# Side-chain edits in a minibinder against Alba

Target, the DNA/RNA-binding protein Alba from Thermoprotei: MGEESKITIGNKPLIDYIVSLAILFNQGIRRIIIRGSGDKISKAIAVYNALKERMGDAVKLNDVRIGSENRRGRMVSYIEIVVEKVL

Starting minibinder, 94 residues: SPEEVASEAMDVVESVLERRIEEAAAKGSEDYSNLKALPASFDEGVPRGLREYVRRNGAKELRRKLRELEEAKSGREVIEIAADIMFLALRASP

The site lay mainly on Alba's helices, where Ile15, Ile18, Val19, Ala22, Ile23, Phe25, Leu51 and Met55 formed a hydrophobic surface bordered by Asp16, Asn26, Arg54 and Lys85. The binder met it with helix 5, helix 2 and nearby loops. All structures and outcomes were computed, and none was measured in a laboratory.

Each design edited the template, meaning the best binder up to that point, and was compared with it. Edits always refer to binder residues.

## Arg76Met/Leu90Met/Ser93Asp

Should the binder carry Arg76Met/Leu90Met/Ser93Asp, its affinity was predicted to fall. In helix 5, Met76 still packed against target Ile15 but could not keep arginine's salt bridge to Asp16. Met90 retained target Ala22, Phe25 and Asn26 but lost Met55 and Lys85. Positions 90 and 93 both gave up backbone hydrogen bonds to target Lys85, suggesting a loosened C-terminal end.

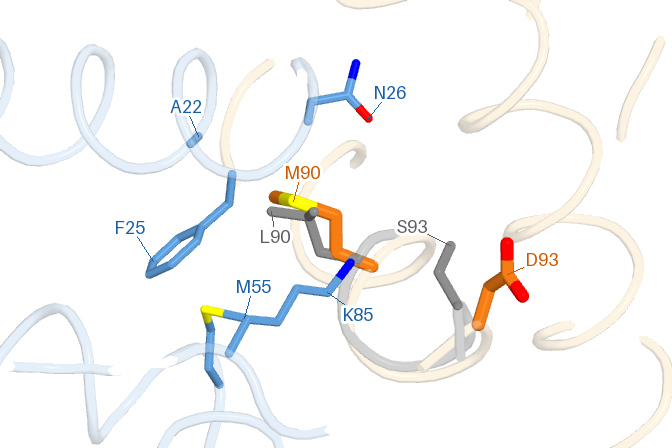
Leu90Met and Ser93Asp near target Ala22, Phe25, Asn26, Met55 and Lys85, with old side chains gray, new ones orange and target residues blue. These views use one predicted model apiece and draw its polar contacts as dashes; the discussion ignores those that don't recur across predictions.

## Asp43Leu/Arg91Asp/Ser93Gln

Versus the template, Asp43Leu/Arg91Asp/Ser93Gln was predicted to bind worse, and no reliable complex emerged. Loop residue Asp43 had made no stable contact, whereas Arg91 had lain against target Met55 and Ser93 had hydrogen-bonded to Lys85. Aspartate lacks arginine's long aliphatic stem, which may have left Met55 uncovered.

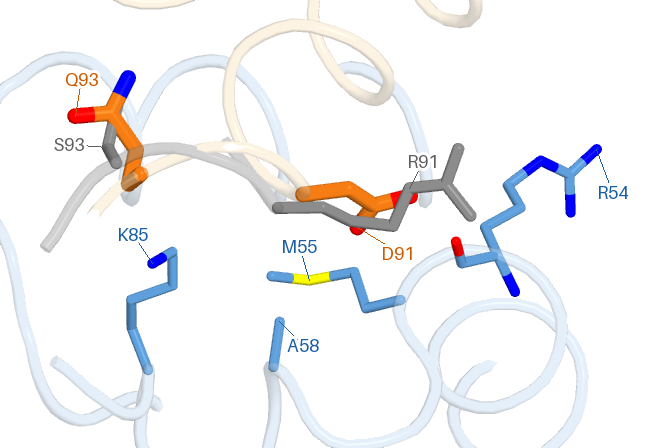
Arg91Asp and Ser93Gln near target Arg54, Met55, Ala58 and Lys85.

## Leu38Val/Met86Leu/Phe87Trp

Binding was modelled for Leu38Val/Met86Leu/Phe87Trp, which hurt it greatly and left the binder's placement uncertain. Phe87, in helix 5, had nestled among target Ile18, Ala22, Leu51, Arg54 and Met55, a pocket perhaps too small for tryptophan. The accompanying edits altered Met86, which had rested on target Ala22, and Leu38, which had grazed Val19.

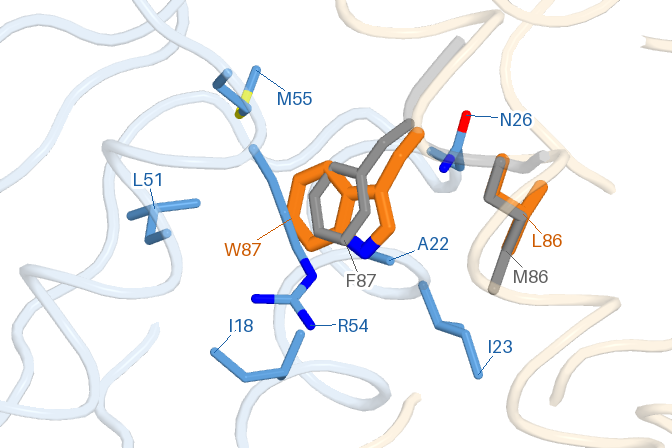
Phe87Trp and Met86Leu among target Ile18, Ala22, Ile23, Leu51, Arg54 and Met55.

## Ala37Ser/Asp84Met/Phe87Trp

As a result of Ala37Ser/Asp84Met/Phe87Trp, predicted affinity dropped sharply, again without a dependable pose. Ala37 had only brushed target Ile23, but Asp84Met removed the charge that had paired with target Arg54. The recurrence of Trp87 strengthened the suspicion that it fitted poorly.

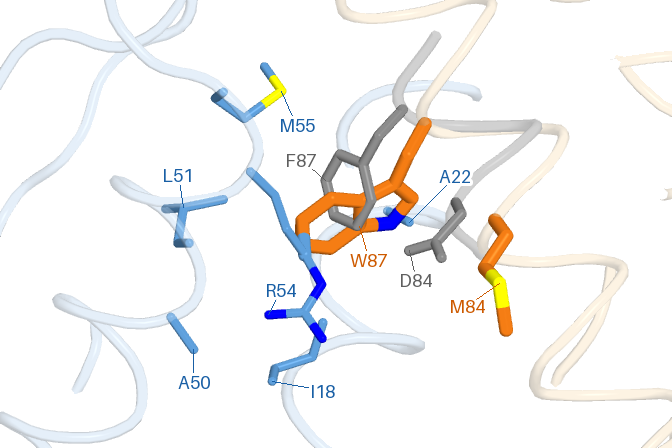
Phe87Trp and Asp84Met near target Ile18, Ala22, Leu51, Arg54 and Met55.

## Phe87Asn/Arg91Lys

Under Phe87Asn/Arg91Lys, computed binding was far worse, and the binder could not be placed with confidence. Lysine preserved the charge and much of the stem that had lain on target Met55. Small, polar asparagine was the likelier cause, since it could hardly replace a phenyl ring in a hydrophobic pocket.

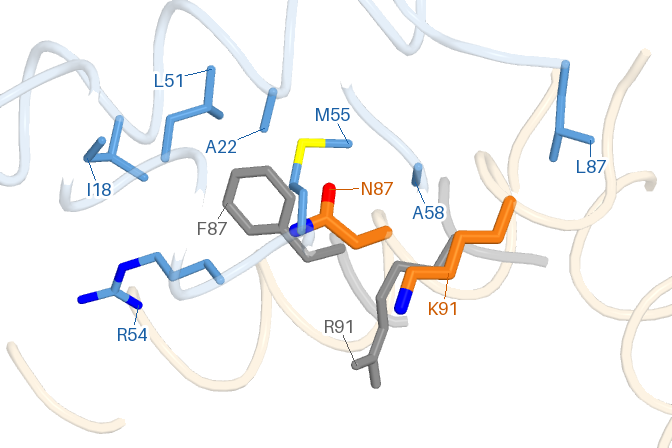
Phe87Asn and Arg91Lys near target Ile18, Ala22, Leu51, Arg54 and Met55.

## Ser74Thr/Glu80Arg

With Ser74Thr/Glu80Arg, affinity was expected to hold roughly steady. Loop position 74 still lacked a stable contact. Arg80 packed against target Ile15 as glutamate had, suggesting that this contact used the side chain's methylene groups more than its charge. Binder Ser41 gained a backbone hydrogen bond to target Asn26, but the template was retained.

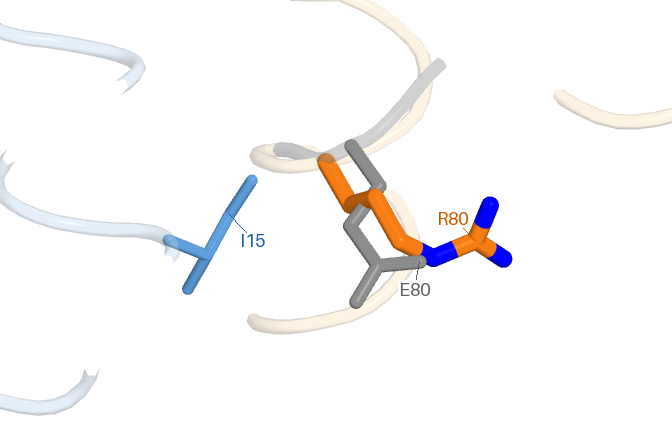
Glu80Arg beside target Ile15.

## Asn34Val/Arg76Gln/Leu90Phe

Relative to the template, Asn34Val/Arg76Gln/Leu90Phe bound worse in the prediction. In helix 2, Val34 traded a hydrogen bond to target Asp16 for packing on Val19. Gln76 lost the salt bridge to that same aspartate and only skimmed Ile15. Phe90, although larger than leucine, lost target Phe25 and Lys85. Any of these losses could have contributed.

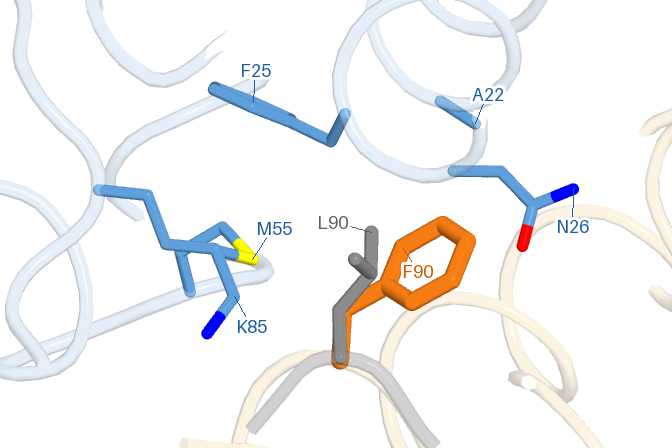
Leu90Phe near target Ala22, Phe25, Asn26, Met55 and Lys85.

## Asp43Asn/Tyr53His

Binding was computed for Asp43Asn/Tyr53His, which helped it greatly. Neither loop position 43 nor position 53 in helix 3 contacted Alba consistently, before or after. Nearby Ser41, however, gained hydrogen bonds to target Asn26 through both backbone and side chain. Removing the charge at 43 may have settled this segment, although the edits were not tested separately. This design became the template.

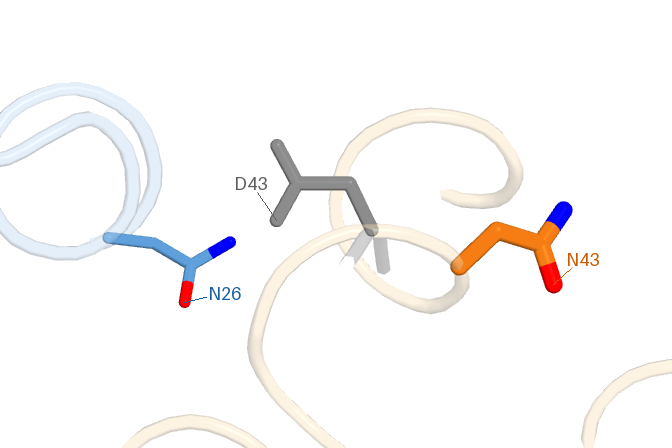
Asp43Asn near target Asn26.

## Val46Gln/Arg76Leu/Phe87His

Following Val46Gln/Arg76Leu/Phe87His, expected affinity decreased steeply, and no trustworthy pose was found. Val46 had been marginal to target Asn26, and Arg76 had rested on Ile15. Histidine kept a ring at 87, but a smaller, more polar one that probably suited the pocket less well.

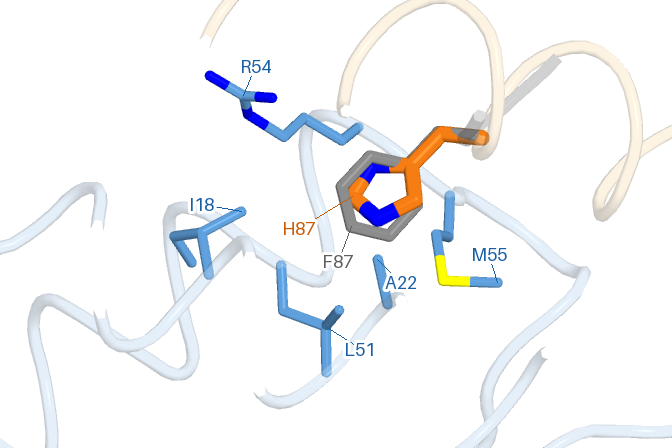
Phe87His among target Ile18, Ala22, Leu51, Arg54 and Met55.

## Arg76Lys/Glu80Asp/Phe87Leu

Under Arg76Lys/Glu80Asp/Phe87Leu, predicted binding was much worse and the docking unresolved. The first two edits conserved charge but shortened side chains that had covered target Ile15. Leucine kept position 87 hydrophobic without phenylalanine's size or flat face, so hydrophobicity alone may have been insufficient.

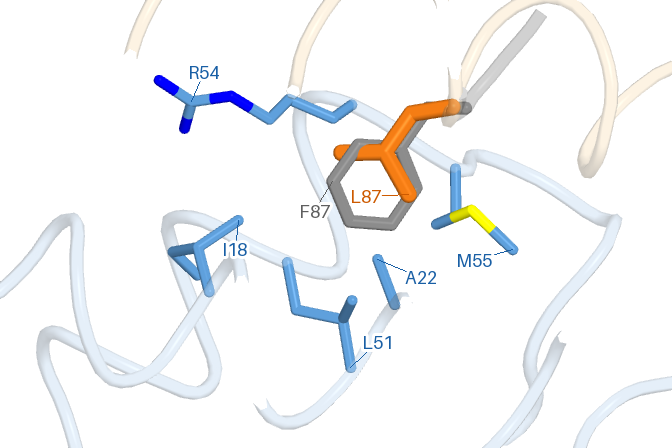
Phe87Leu among target Ile18, Ala22, Leu51, Arg54 and Met55.

## Ala83Gln/Phe87Arg

Should the binder carry Ala83Gln/Phe87Arg, a large fall in affinity was predicted, with no credible binding geometry. Glutamine added polar bulk where Ala83 had lightly touched target Val19. Arginine would have brought a positive charge into the hydrophobic pocket beside target Arg54, plausibly incurring both desolvation and repulsion.

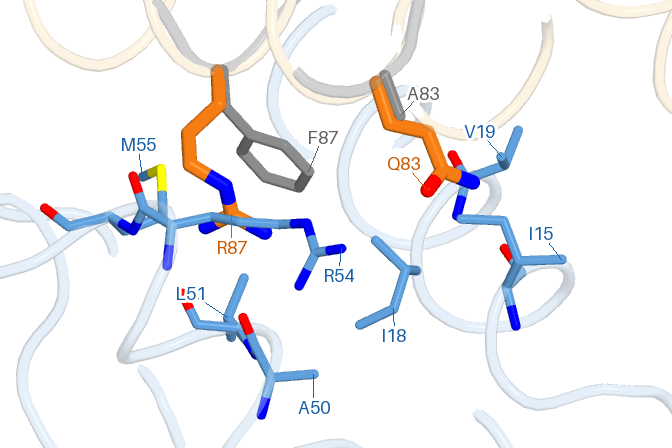
Phe87Arg and Ala83Gln, overlaid on the template's pose, near target Ile18, Val19, Leu51, Arg54 and Met55.

## Asn34His/Ser41Tyr/Pro94Gln

Against the template, Asn34His/Ser41Tyr/Pro94Gln was predicted to bind far worse. His34 kept the hydrogen bond to target Asp16 and added packing. Tyr41 lay against target Ile23 and Gln27 but forfeited serine's hydrogen bonds to Asn26, perhaps because its bulk prevented a close approach. Terminal Gln94 lost a faint contact with target Lys85, and binder Leu90 lost its backbone hydrogen bond there.

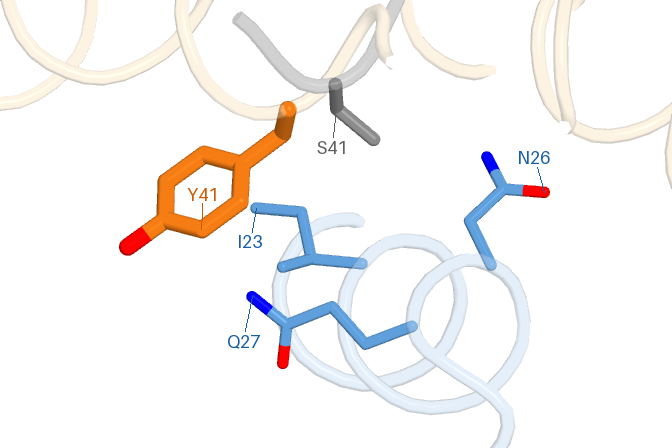
Ser41Tyr near target Ile23, Asn26 and Gln27.

## Leu38Phe/Pro94Glu

Binding was modelled for Leu38Phe/Pro94Glu, which weakened it. Phe38 packed more fully on target Val19, but Glu94 lost proline's light contacts with target Lys85 and Leu87. Binder Leu90 also lost its packing on target Met55 and its hydrogen bond to Lys85, while Ser41's side chain released Asn26. These losses apparently outweighed the added packing.

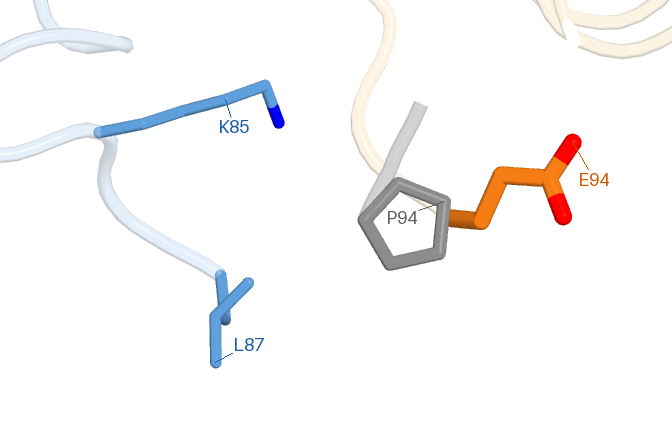
Pro94Glu near target Lys85 and Leu87.

## Leu38Pro/Ser41Leu/Met86Leu

As a result of Leu38Pro/Ser41Leu/Met86Leu, computed affinity fell markedly. Pro38 and Leu41 made no lasting contacts, and binder Asn34 lost its hydrogen bond to target Asp16, consistent with proline distorting helix 2. Binder Ala40 took over a backbone hydrogen bond to target Asn26. Leu86 kept target Ala22 but exchanged Ile23 for Asn26.

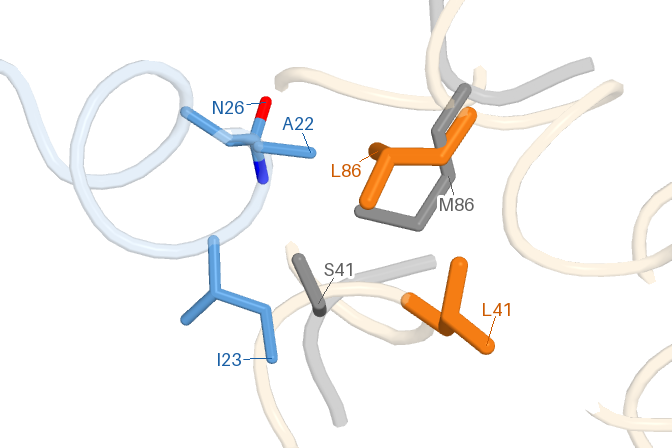
Met86Leu and Ser41Leu near target Ala22, Ile23 and Asn26.

## Pro2Ala/Ser41Gly/Gly45Asn

Under Pro2Ala/Ser41Gly/Gly45Asn, predicted binding was better. Position 2 stayed out of the interface. Gly41 lost serine's side-chain hydrogen bond to target Asn26 but kept the backbone one. Asn45, in helix 3, hydrogen-bonded to the backbone of Asn26, as did binder Asn43, and Ala40 bonded to target Gln27. This richer polar network probably offset lost packing on target Ile15 and Met55. The design became the template.

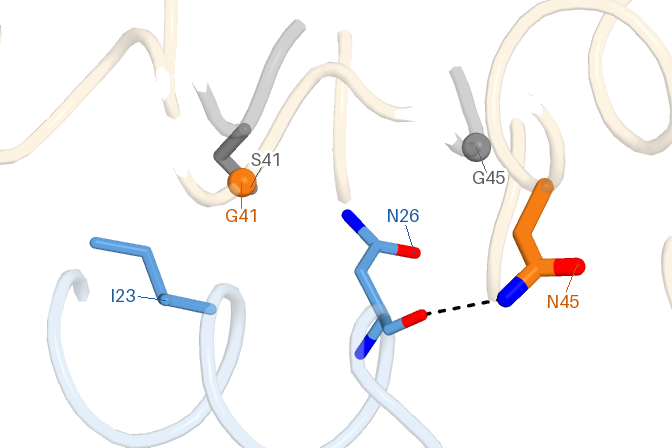
Ser41Gly and Gly45Asn near target Ile23 and Asn26.

## Lys27Ala/Ala83Leu/Met86Phe

With Lys27Ala/Ala83Leu/Met86Phe, affinity was expected to fall substantially. Binder position 27 made no stable contact. Leu83 reached target Ile15, Ile18, Val19 and Arg54, and Phe86 added Asn26 to its packing on Ala22 and Ile23. However, binder Ala40 and Asn43 lost their hydrogen bonds to target Gln27 and Asn26. The added bulk in helix 5 may have displaced this polar edge.

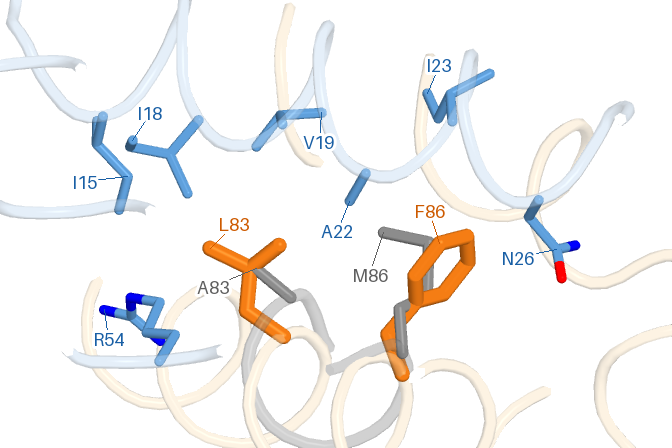
Met86Phe and Ala83Leu near target Ile15, Ile18, Val19, Ala22, Ile23, Asn26 and Arg54.

## Ile21Val/Pro39Tyr/Arg56Lys

Versus the template, Ile21Val/Pro39Tyr/Arg56Lys was predicted to bind better. None of these positions, in helices 1, 2 and 3, held a stable contact before or after. Binder Leu38 now packed on target Val19, Arg76 regained Ile15, and Asn43 switched from the backbone to the side chain of Asn26, while hydrogen bonds to target Gln27 and the Arg54 backbone disappeared. Replacing proline may have reshaped helix 2, but the contacts did not clearly explain the gain. This design became the template.

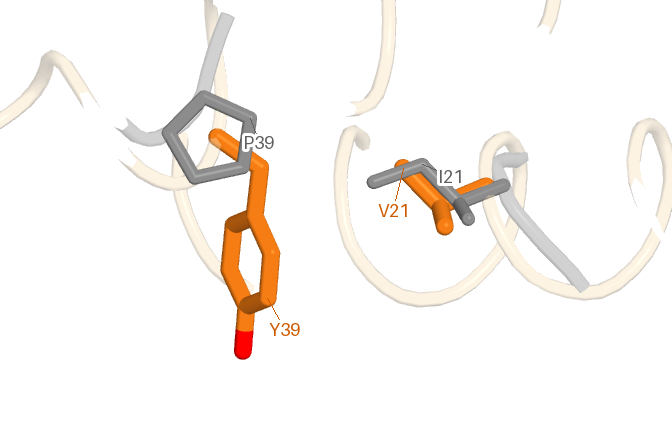
Ile21Val and Pro39Tyr, with no target residue close enough to be drawn.

## Leu38Trp/Asn45Leu/Glu80Phe

Binding was computed for Leu38Trp/Asn45Leu/Glu80Phe, which impaired it severely. Trp38 left target Val19 and only grazed Ile23. Leu45 had no polar group with which to keep the hydrogen bond to target Asn26, and binder Asn43 lost its bond too. Phe80 remained on target Ile15, although Arg76 slipped off it. The added hydrophobic bulk apparently could not replace these interactions.

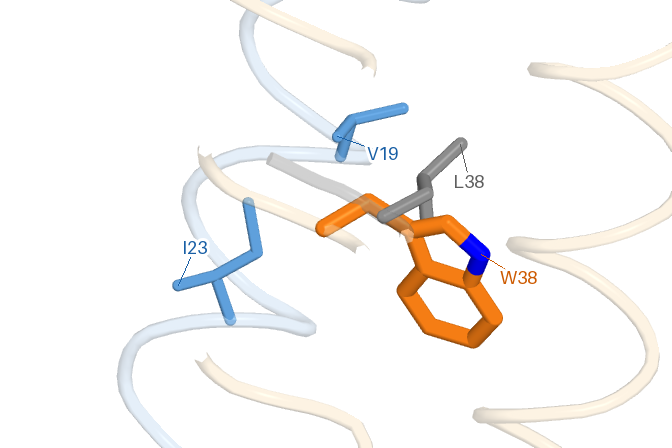
Leu38Trp near target Val19 and Ile23.

## Ile79Thr/Ala83Leu

After Ile79Thr/Ala83Leu, predicted affinity was about unchanged. In helix 5, Thr79 packed on target Ile15 and Leu83 on Ile18, Val19 and Arg54, where both positions had previously made only glancing contact. Leucine at 83 was thus tolerated in this setting, pointing tentatively to Phe86 as the greater problem in the earlier combination. The template was retained.

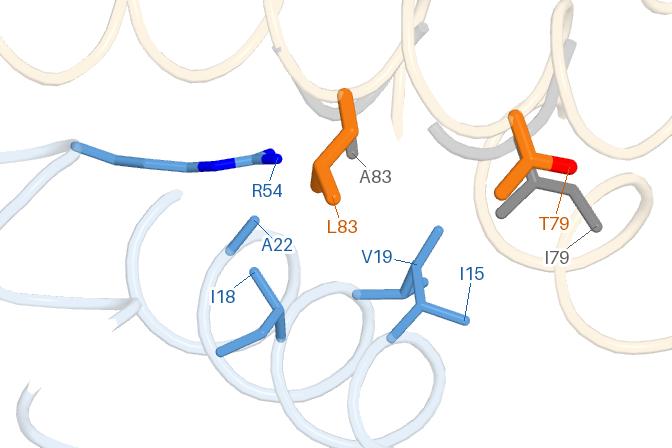
Ala83Leu and Ile79Thr near target Ile15, Ile18, Val19, Ala22 and Arg54.

## The final design and what Alba favored

The best design overall carried Pro2Ala/Ile21Val/Pro39Tyr/Ser41Gly/Asp43Asn/Gly45Asn/Tyr53His/Arg56Lys. It had a confidently modelled interface and was predicted to bind far better than the starting binder.

Final sequence: SAEEVASEAMDVVESVLERRVEEAAAKGSEDYSNLKALYAGFNENVPRGLREHVRKNGAKELRRKLRELEEAKSGREVIEIAADIMFLALRASP

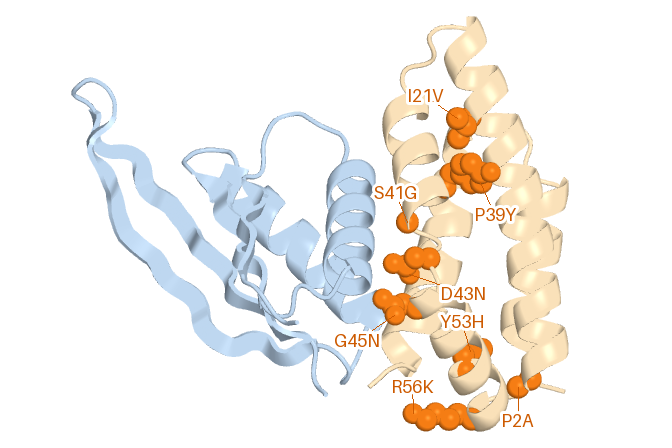
The final complex, with the target pale blue, the binder pale orange and side chains that differ from the start as orange spheres.

The predictions favored an intact helix 5, centered on binder Phe87 in the pocket formed by target Ile18, Ala22, Leu51, Arg54 and Met55. Every design that replaced it, whether with a larger, smaller, polar or charged residue, fared far worse, though always alongside other edits. Binder Met86 and Leu90 supplied medium-sized hydrophobic side chains around target Ala22. Long side chains at 76, 80 and 91 covered target Ile15 and Met55, Asp84 paired with target Arg54, and the backbone of Ser93 and Pro94 held target Lys85.

On the other flank, the predictions favored binder Asn34 hydrogen-bonding to target Asp16, Leu38 on Val19, and small or neutral polar residues around target Asn26: glycine at 41 and asparagine at 43 and 45. They disfavored designs with large hydrophobic residues at those three positions, aromatic residues at 38, 86 or 90, or proline at 38. Extra packing did not by itself improve predicted binding, and it repeatedly accompanied a decline when hydrogen bonds to target Asn26 or Lys85 were lost.